A lone phenylalanine stands among histidines, glutamates and small residues at this site, which is built from strands and their connecting loops. The target is a translation elongation factor EFTu-like domain-containing protein, possibly just one domain of it, and the binder is a nanobody.

Target: MAEEEVGHITHFFPKISVAVIEVTAGTLKVGETIRIKGHTSDLTQTVDSLQQEHQQVAELKTGASGGLKVKEHVREGDKVFRVLEGS

Starting nanobody: QVQLVESGGGLVQAGGSLRLSCAASGSLSGLLAKGWYRQAPGKQRELVATIFRLGTIVYADSVKGRFTISRDNAKNTVYLQMNSLKPEDTAVYYCRHVLARDDPLHYYWGQGTQVTVSS

Computed backbone of the complex, before any changes:
């Protein structure tokens, strides 16, 4: 699959299964398919919800830190890729 | 609690330079990101520059090559060097820090410092 790096994980809240994503390129939107990759992680999922400043948001723009609901445990330093359609 | 205080704003002619400072007080345990946003009258607050804890620096396209973000961890201070200022850079500049504490993120904002660039 063609992939475009959009950011990385910098923290994980295990009780609520929320990872902190820092967006370094592009914009991350609810509804997109992402892949989170690291030494112990390889997770592909849809972005079902994003949070910023205690509010649900539709997107996280470049430079944002926000909450991302994840299906599995992820770790600081894991890279986040947008999976490109039609590739 | 974290308090952020911006300084260094003011009036400057186009082509000039300013250096903004943001001093942080309180506990910075869990700091993930620090940076600068700005808001011009009638516009939405927009990113200027941010430094993520893992080292990545991001700039808005409109300021790349003109502005430089830096930090002094010993002073808990983040800086924004603004060169080649344009009237379009006129805005209130806000410092923002993001911390991972309990089970949500905490976002802290300064009160802002006005930057006015005259033509």
């Amino acid at each position: 699959m063609a992939e475009e790096e959009v950011g990385h994980i910098t923290h994980f809240f295990p009780k609520i299964s929320v990872a902190v994503i820092e967006v370094t390129a592009g914009t991350l939107k609810v509804g997109e398919t992402i892949r989170i990759k690291g030494h112990t992680s390889d997770l592909t999922q849809t972005v079902d919800s994003l949070q910023q400043e205690h509010q649900q948001v539709a997107e996280l723009k470049t430079g944002a830190s926000g909450g991302l609901k994840v299906k599995e445990h992820v770790r600081e330093g894991d890279k986040v890729f947008r999976v490109l359609e039609g590739s | 609690q974290v308090q952020l205080v911006e300084s260094g704003g003011g009036l400057v002619q186009a082509g000039g330079s300013l250096r903004l400072s943001c001093a942080a007080s309180g506990s910075l345990s869990g700091l993930l990101a620090k940076g600068w946003y700005r808001q011009a009258p009638g516009k939405q607050r927009e990113l200027v520059a941010t430094i993520f804890r893992l080292g990545t620096i991001v700039y808005a396209d409109s300021v790349k090559g003109r502005f430089t973000i830096s930090r002094d961890n010993a002073k808990n201070t983040v800086y924004l060097q603004m060169n080649s200022l344009k009237p379009e850079d006129t805005a209130v500049y806000y410092c923002r820090h993001v911390l991972a504490r309990d089970d949500p993120l905490h976002y802290y904002w300064g009160q802002g410092t006005q930057v006015t660039v005259s033509s």

Every structure here, and every verdict on whether binding rises, falls or holds, comes from computation rather than measurement. Residues are numbered sequentially along each chain, not by an antibody scheme.

In the starting model, the nanobody's CDR1 lies against the target's Thr10 and Val20. CDR2 stretches from the target's His8 and Glu76 to Gly63, while CDR3 covers its Phe13, Ser65 and the Gln52–His54 loop. Each design is compared with the parent sequence, meaning the best one so far.

## Design 1: Serines in CDR2

Problem: Does R53S+L54S raise predicted binding?

Solution: It doesn't; predicted binding is about flat, so the parent sequence stays. The binder's Arg53 gives up hydrogen bonds to the target's Thr10 and a salt bridge to Glu76. Ser54 hydrogen-bonds to the target's His8, where leucine leaned on His8 and Glu76. That new bond may offset the losses.

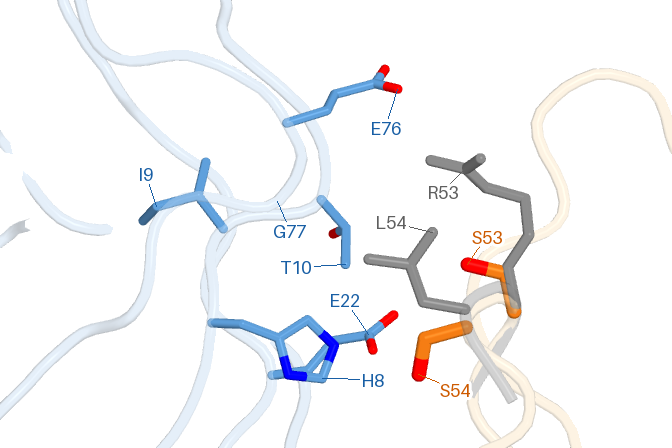
R53S+L54S near the target's His8, Thr10 and Glu76, with old side chains gray, new ones orange and target residues blue. Here and below, any dashes link polar atoms that lie close in one sampled model; a bond that most other predictions lack is treated as absent in the text.

## Design 2: Position 52

Problem: Is the F52D variant expected to hold the target as well as the parent sequence does?

Solution: Yes, and far better in the model, so F52D is carried forward. In CDR2, Phe52 covered the target's Glu22, Val23, Thr24 and Gly63. Asp52 instead hydrogen-bonds to the target's His8, and framework Tyr37 gains a hydrogen bond to the target's Gly63 backbone. These bonds apparently outweigh the lost packing and an awkward closeness to the like-charged Glu22.

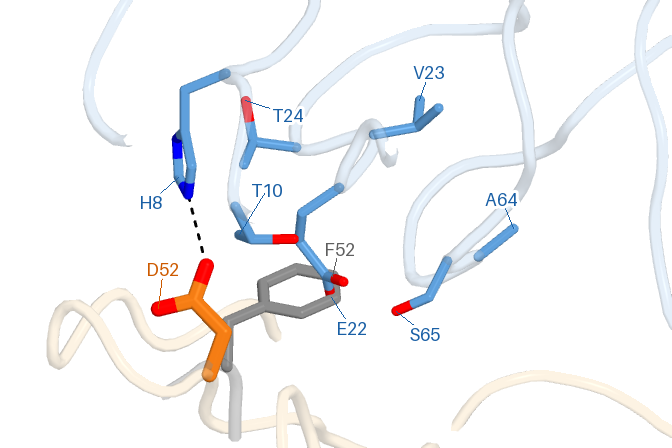
F52D among the target's His8, Glu22, Val23 and Thr24.

## Design 3: Positions 33 and 96

Problem: Is A33Y+R96S predicted to be better, worse or a tie?

Solution: Worse, by a wide margin, and the complex cannot be modelled reliably. The binder's Ala33 only grazed the target's Glu22 and Ser65, and Arg96 grazed Gly63 and Ser65. Tyrosine may be too bulky here, though either change could be responsible.

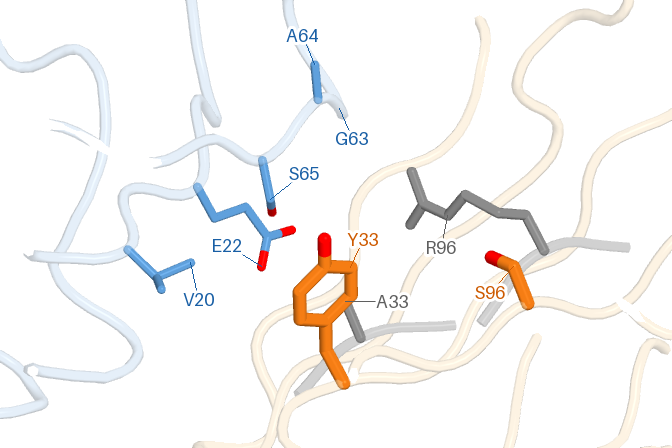
A33Y+R96S beside the target's Glu22, Gly63 and Ser65.

## Design 4: CDR2 and CDR3 together

Problem: If built, would V58L+V98Y+L105F+Y107N beat the parent sequence?

Solution: Probably not; it is predicted to fall far short, with no dependable placement. In the parent, Leu105 rests on the target's Phe13, Val20 and Gly66, and Tyr107 hydrogen-bonds to the target's Ser65 backbone. Larger rings at 98 and 105 might crowd this surface, while asparagine lacks tyrosine's reach.

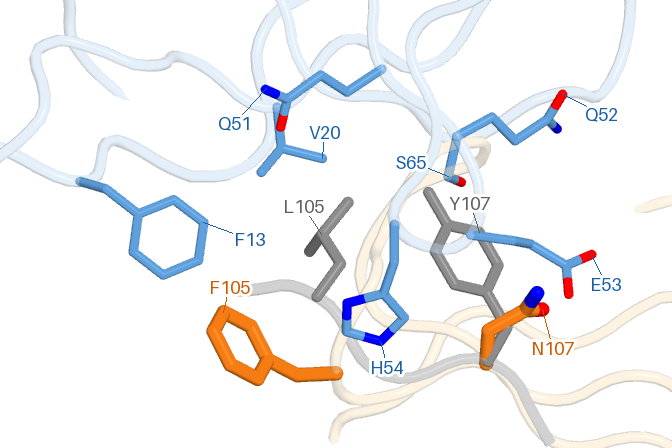
L105F and Y107N, overlaid on the parent's pose, near the target's Phe13, Val20, Gln52 and Ser65.

## Design 5: Along CDR3

Problem: Is it true that R96S+V98I+D102L+Y107W leaves predicted binding unaffected?

Solution: No, predicted binding drops sharply, and the binder's position becomes uncertain. Asp102 had no stable contact to lose, but Val98 and Tyr107 both touched the target's Ser65. Enlarging them could disturb that fit, although no change is isolated.

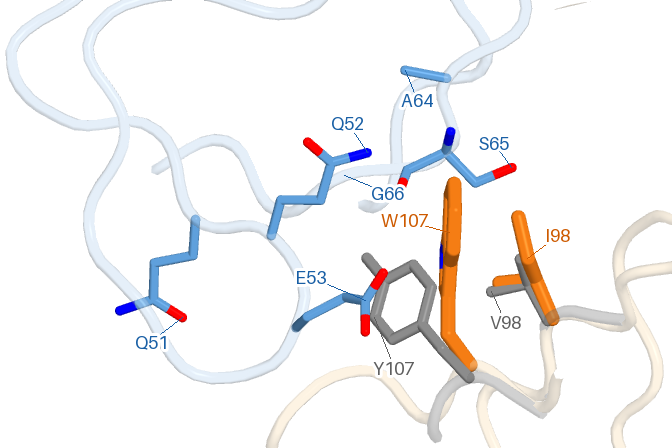
V98I and Y107W, overlaid on the parent's pose, near the target's Gln52, Glu53 and Ser65.

## Design 6: Aromatics at 52 and 105

Problem: How does D52Y+T56I+D102E+L105F fare against the parent sequence?

Solution: It fares far worse in the prediction, which settles on no trustworthy arrangement. The changes replace Asp52 and Thr56, both in contact with the target's His8, and put a rigid ring where Leu105 fitted. Disturbing both loops at once may be too much.

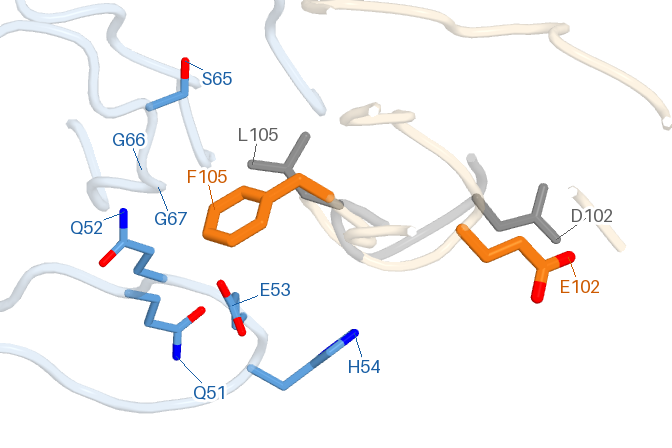
L105F and D102E near the target's Gln52, His54 and Gly66.

## Design 7: Position 100

Problem: Does A100T raise predicted binding?

Solution: It doesn't; it lowers it, and the parent sequence stands. In CDR3, alanine and threonine both sit against the target's His11 and Phe13, so the contacts don't explain the drop. A branched side chain may fit less comfortably against those rings.

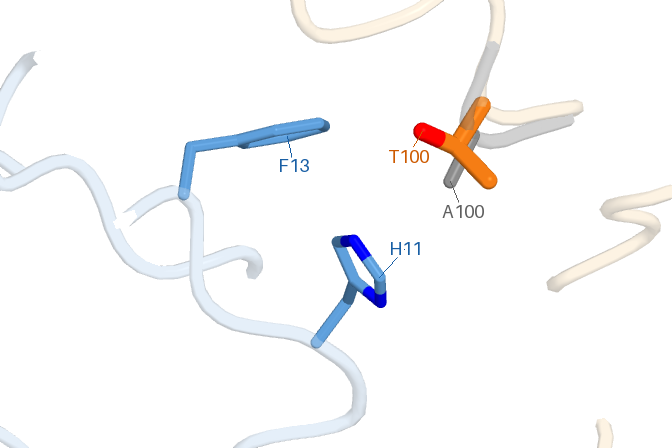
A100T beside the target's His11 and Phe13.

## Design 8: Positions 98 and 107

Problem: Should V98I+Y107W still grip the target as well as before?

Solution: No, its predicted grip is far weaker. Trp107 keeps tyrosine's contact with the target's Gln52 and Glu53 but, lacking the hydroxyl, loses the bond to the Ser65 backbone. Ile98 merely brushes Ser65. The binder's Tyr37, Leu47 and Thr50 also let go of the target's Gly63, suggesting that the extra bulk shifts the whole nanobody.

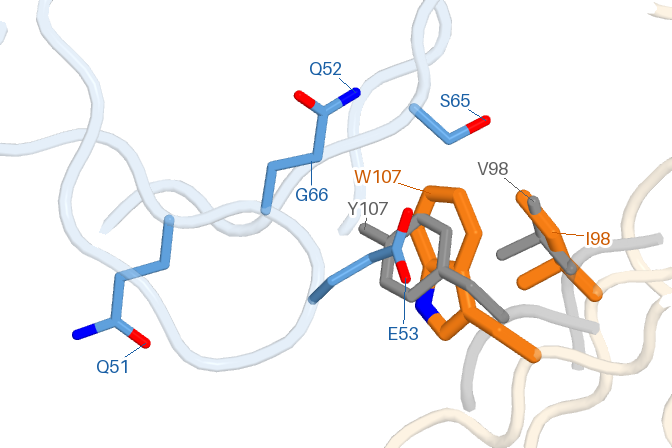
V98I+Y107W near the target's Gln52, Glu53 and Ser65.

## Design 9: CDR1 and CDR3 together

Problem: How would you tag the prediction for S29A+K34E+A100T+P104A: better, worse or tie?

Solution: Better, and all four changes enter the parent sequence. Binder positions 29 and 34 have no lasting target contact before or after. Ala104 trades proline's contact with the target's His54 for a faint one with Phe13, and Thr100 still meets His11 and Phe13. The contacts leave the gain unexplained. Since A100T alone was unfavorable, the benefit probably involves the other changes.

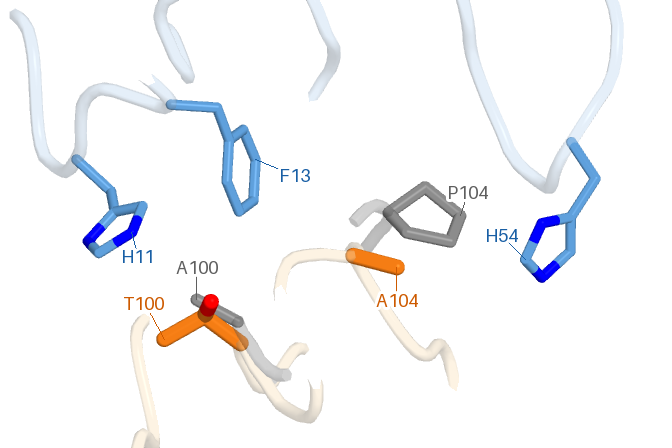
A100T and P104A near the target's His11, Phe13 and His54.

## Design 10: Positions 33 and 100

Problem: Assuming A33N+T100A were built, would it beat the parent sequence?

Solution: Most likely, yes, according to the model, and both changes are kept. Where Ala33 hardly reached the target's Glu22 and Ser65, Asn33 hydrogen-bonds to both, as suits an amide that can donate and accept. Asp52 also escapes its like-charge clash with Glu22. Ala100 retains the target's His11 and Phe13, and given Design 7, its return may share the credit.

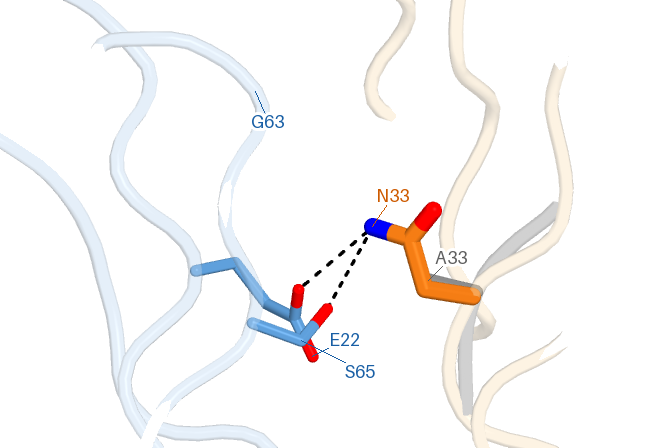
A33N beside the target's Glu22, Gly63 and Ser65.

## Design 11: Positions 100 and 105

Problem: Would A100I+L105G leave computed binding unaffected?

Solution: No, computed binding falls steeply. Gly105 makes a backbone hydrogen bond to the target's His54 but abandons leucine's contacts with Phe13, Val20 and Gly66. Uncovering that hydrophobic patch is a likely cost. Ile100 keeps alanine's partners, though its bulk may add to the loss.

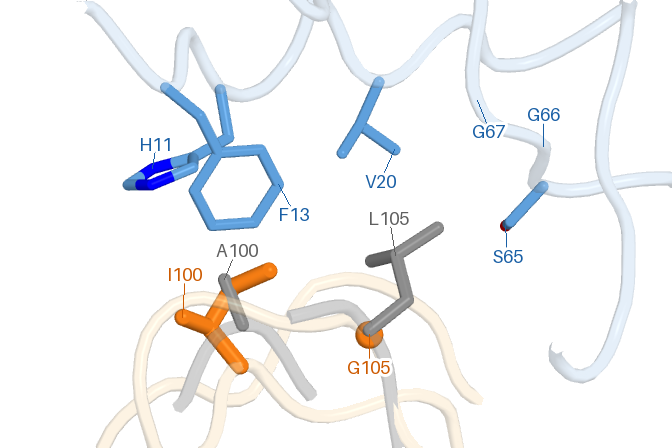
A100I+L105G near the target's His11, Phe13, Val20 and Gly66.

## Design 12: All three loops

Problem: How does L32I+D52W+R53K+Y107R compare with the parent sequence?

Solution: It is predicted to do far worse, and no credible complex emerges. The changes alter Leu32, which lay on the target's His11 and Val20, along with the side chains bonded to the target's His8, Glu76 and Ser65 backbone. Any of these could matter.

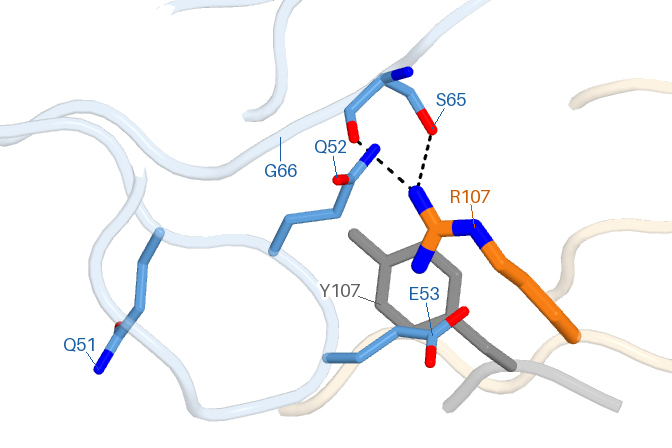
Y107R near the target's Gln52, Glu53 and Ser65.

## Design 13: Nonpolar replacements

Problem: Does N33A+D52F+L54F+T56I raise modelled binding?

Solution: It doesn't; modelled binding goes down. Phe52 spreads over the target's His8, Glu22, Val23, Thr24 and Gly63, Phe54 swaps Thr10 for Gly77, and Ile56 stays on His8. However, the hydrogen bonds from binder positions 33 and 52 disappear. Broader packing seems a poor substitute for them, in line with Design 2.

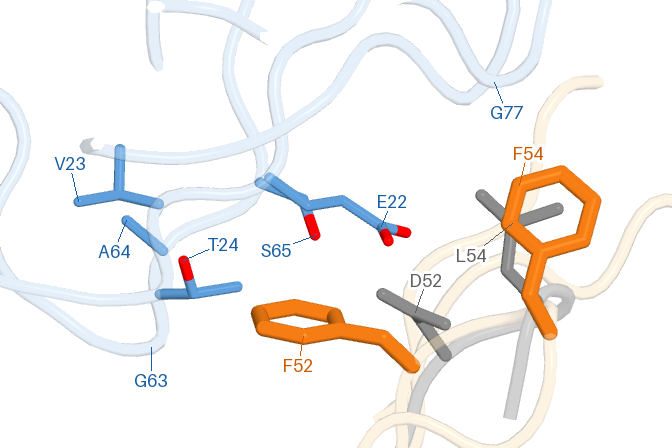
D52F and L54F near the target's Glu22, Thr24, Gly63 and Gly77.

## Design 14: Charges in CDR2

Problem: Is D52T+R53E+L54R+T56L expected to hold on as well as the parent sequence?

Solution: No, it is expected to hold much less well, and its docking is unresolved. The binder's Glu53 puts a negative charge where arginine paired with the target's Glu76. Repulsion is plausible, but the other three changes all affect contacts with the target's His8.

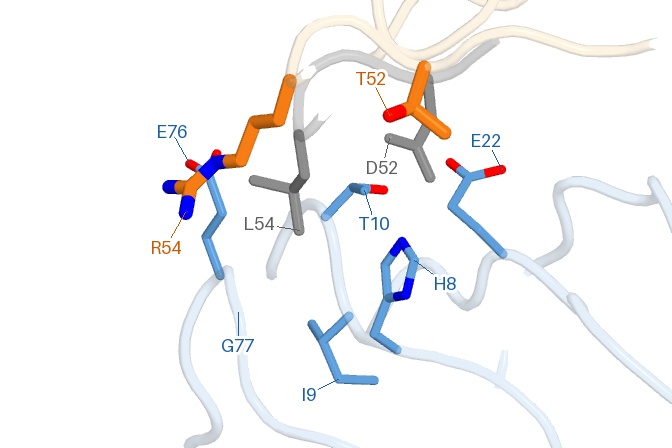
D52T and L54R, overlaid on the parent's pose, near the target's His8, Thr10, Glu22 and Glu76.

## Design 15: Positions 32 and 53

Problem: Better, worse or tie: what is the prediction for L32M+R53L?

Solution: Worse. Met32 adds the target's Thr10 to leucine's contacts with His11 and Val20. Leu53 still touches Thr10 but cannot form the salt bridge to the target's Glu76. That loss may matter here, although Design 1 absorbed it alongside a new hydrogen bond.

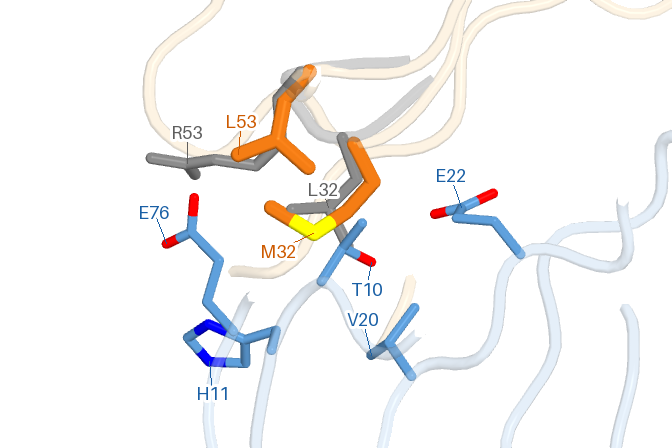
L32M+R53L near the target's Thr10, His11, Val20 and Glu76.

## Design 16: Positions 53 and 107

Problem: Once built, would R53D+Y107H outdo the parent sequence?

Solution: Probably not; the prediction puts it far behind and gives no reliable pose. The binder's Asp53 could repel arginine's former partner, the target's Glu76, while His107 may be too short to reach the target's Ser65 backbone.

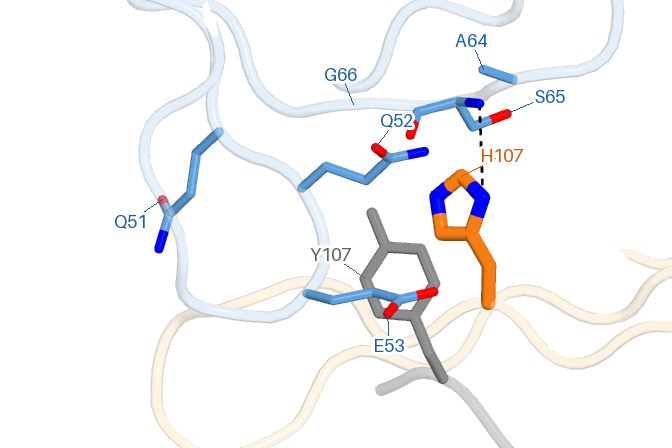
Y107H near the target's Gln52, Glu53 and Ser65.

## Design 17: Aspartates at 54 and 107

Problem: Is it true that L54D+R96Q+L105I+Y107D leaves predicted binding as it is?

Solution: No, predicted binding drops heavily, and the model cannot place the nanobody with confidence. The binder's Leu54 lay against the target's Glu76, and Tyr107 against the target's Glu53. Aspartates would set like charges beside both, though the other changes may contribute.

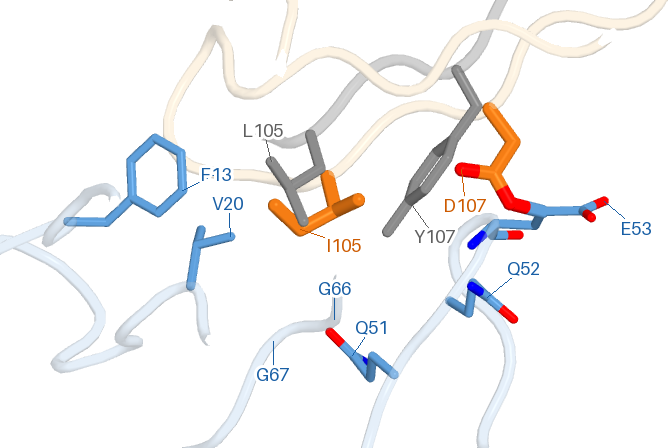
L105I and Y107D near the target's Phe13, Val20, Gln52 and Glu53.

## What the target wants

The best overall is Design 10, which carries S29A+A33N+K34E+F52D+P104A. It has a confidently modelled interface and is predicted to bind far better than the starting nanobody.

Final nanobody: QVQLVESGGGLVQAGGSLRLSCAASGSLAGLLNEGWYRQAPGKQRELVATIDRLGTIVYADSVKGRFTISRDNAKNTVYLQMNSLKPEDTAVYYCRHVLARDDALHYYWGQGTQVTVSS

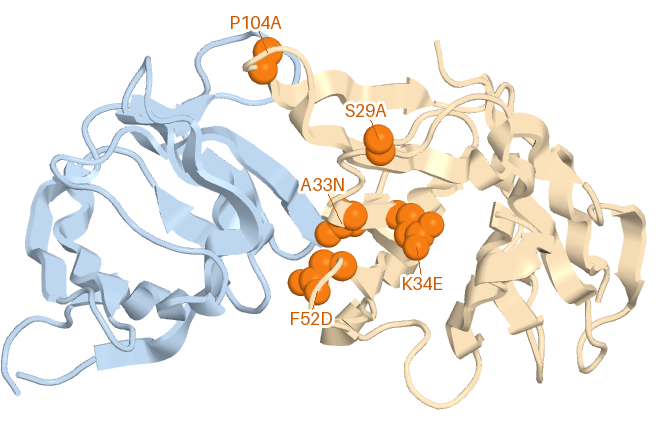
The final complex, with the target pale blue, the binder pale orange and side chains that differ from the start as orange spheres.

The predictions favor short polar side chains around the target's His8, Glu22 and Ser65: aspartate at binder position 52, the only gain traced to a single change, and asparagine at 33. Over the target's His11, Phe13 and Val20, they favor modest nonpolar ones: Leu32, Ala100 and Leu105.

Around these, the best model uses Tyr107 and Tyr37 to hydrogen-bond to the target's backbone at Ser65 and Gly63, and Trp109 to bond to the target's Glu53. The binder's Arg53 and Asp103 form salt bridges with the target's Glu76 and Lys15, respectively.

The predictions discourage aromatics at binder position 52, extra bulk at 98 and 100, acids at 53, and replacing Leu105 or Tyr107. Most of these warnings come from combined changes, so they are less certain for any single position.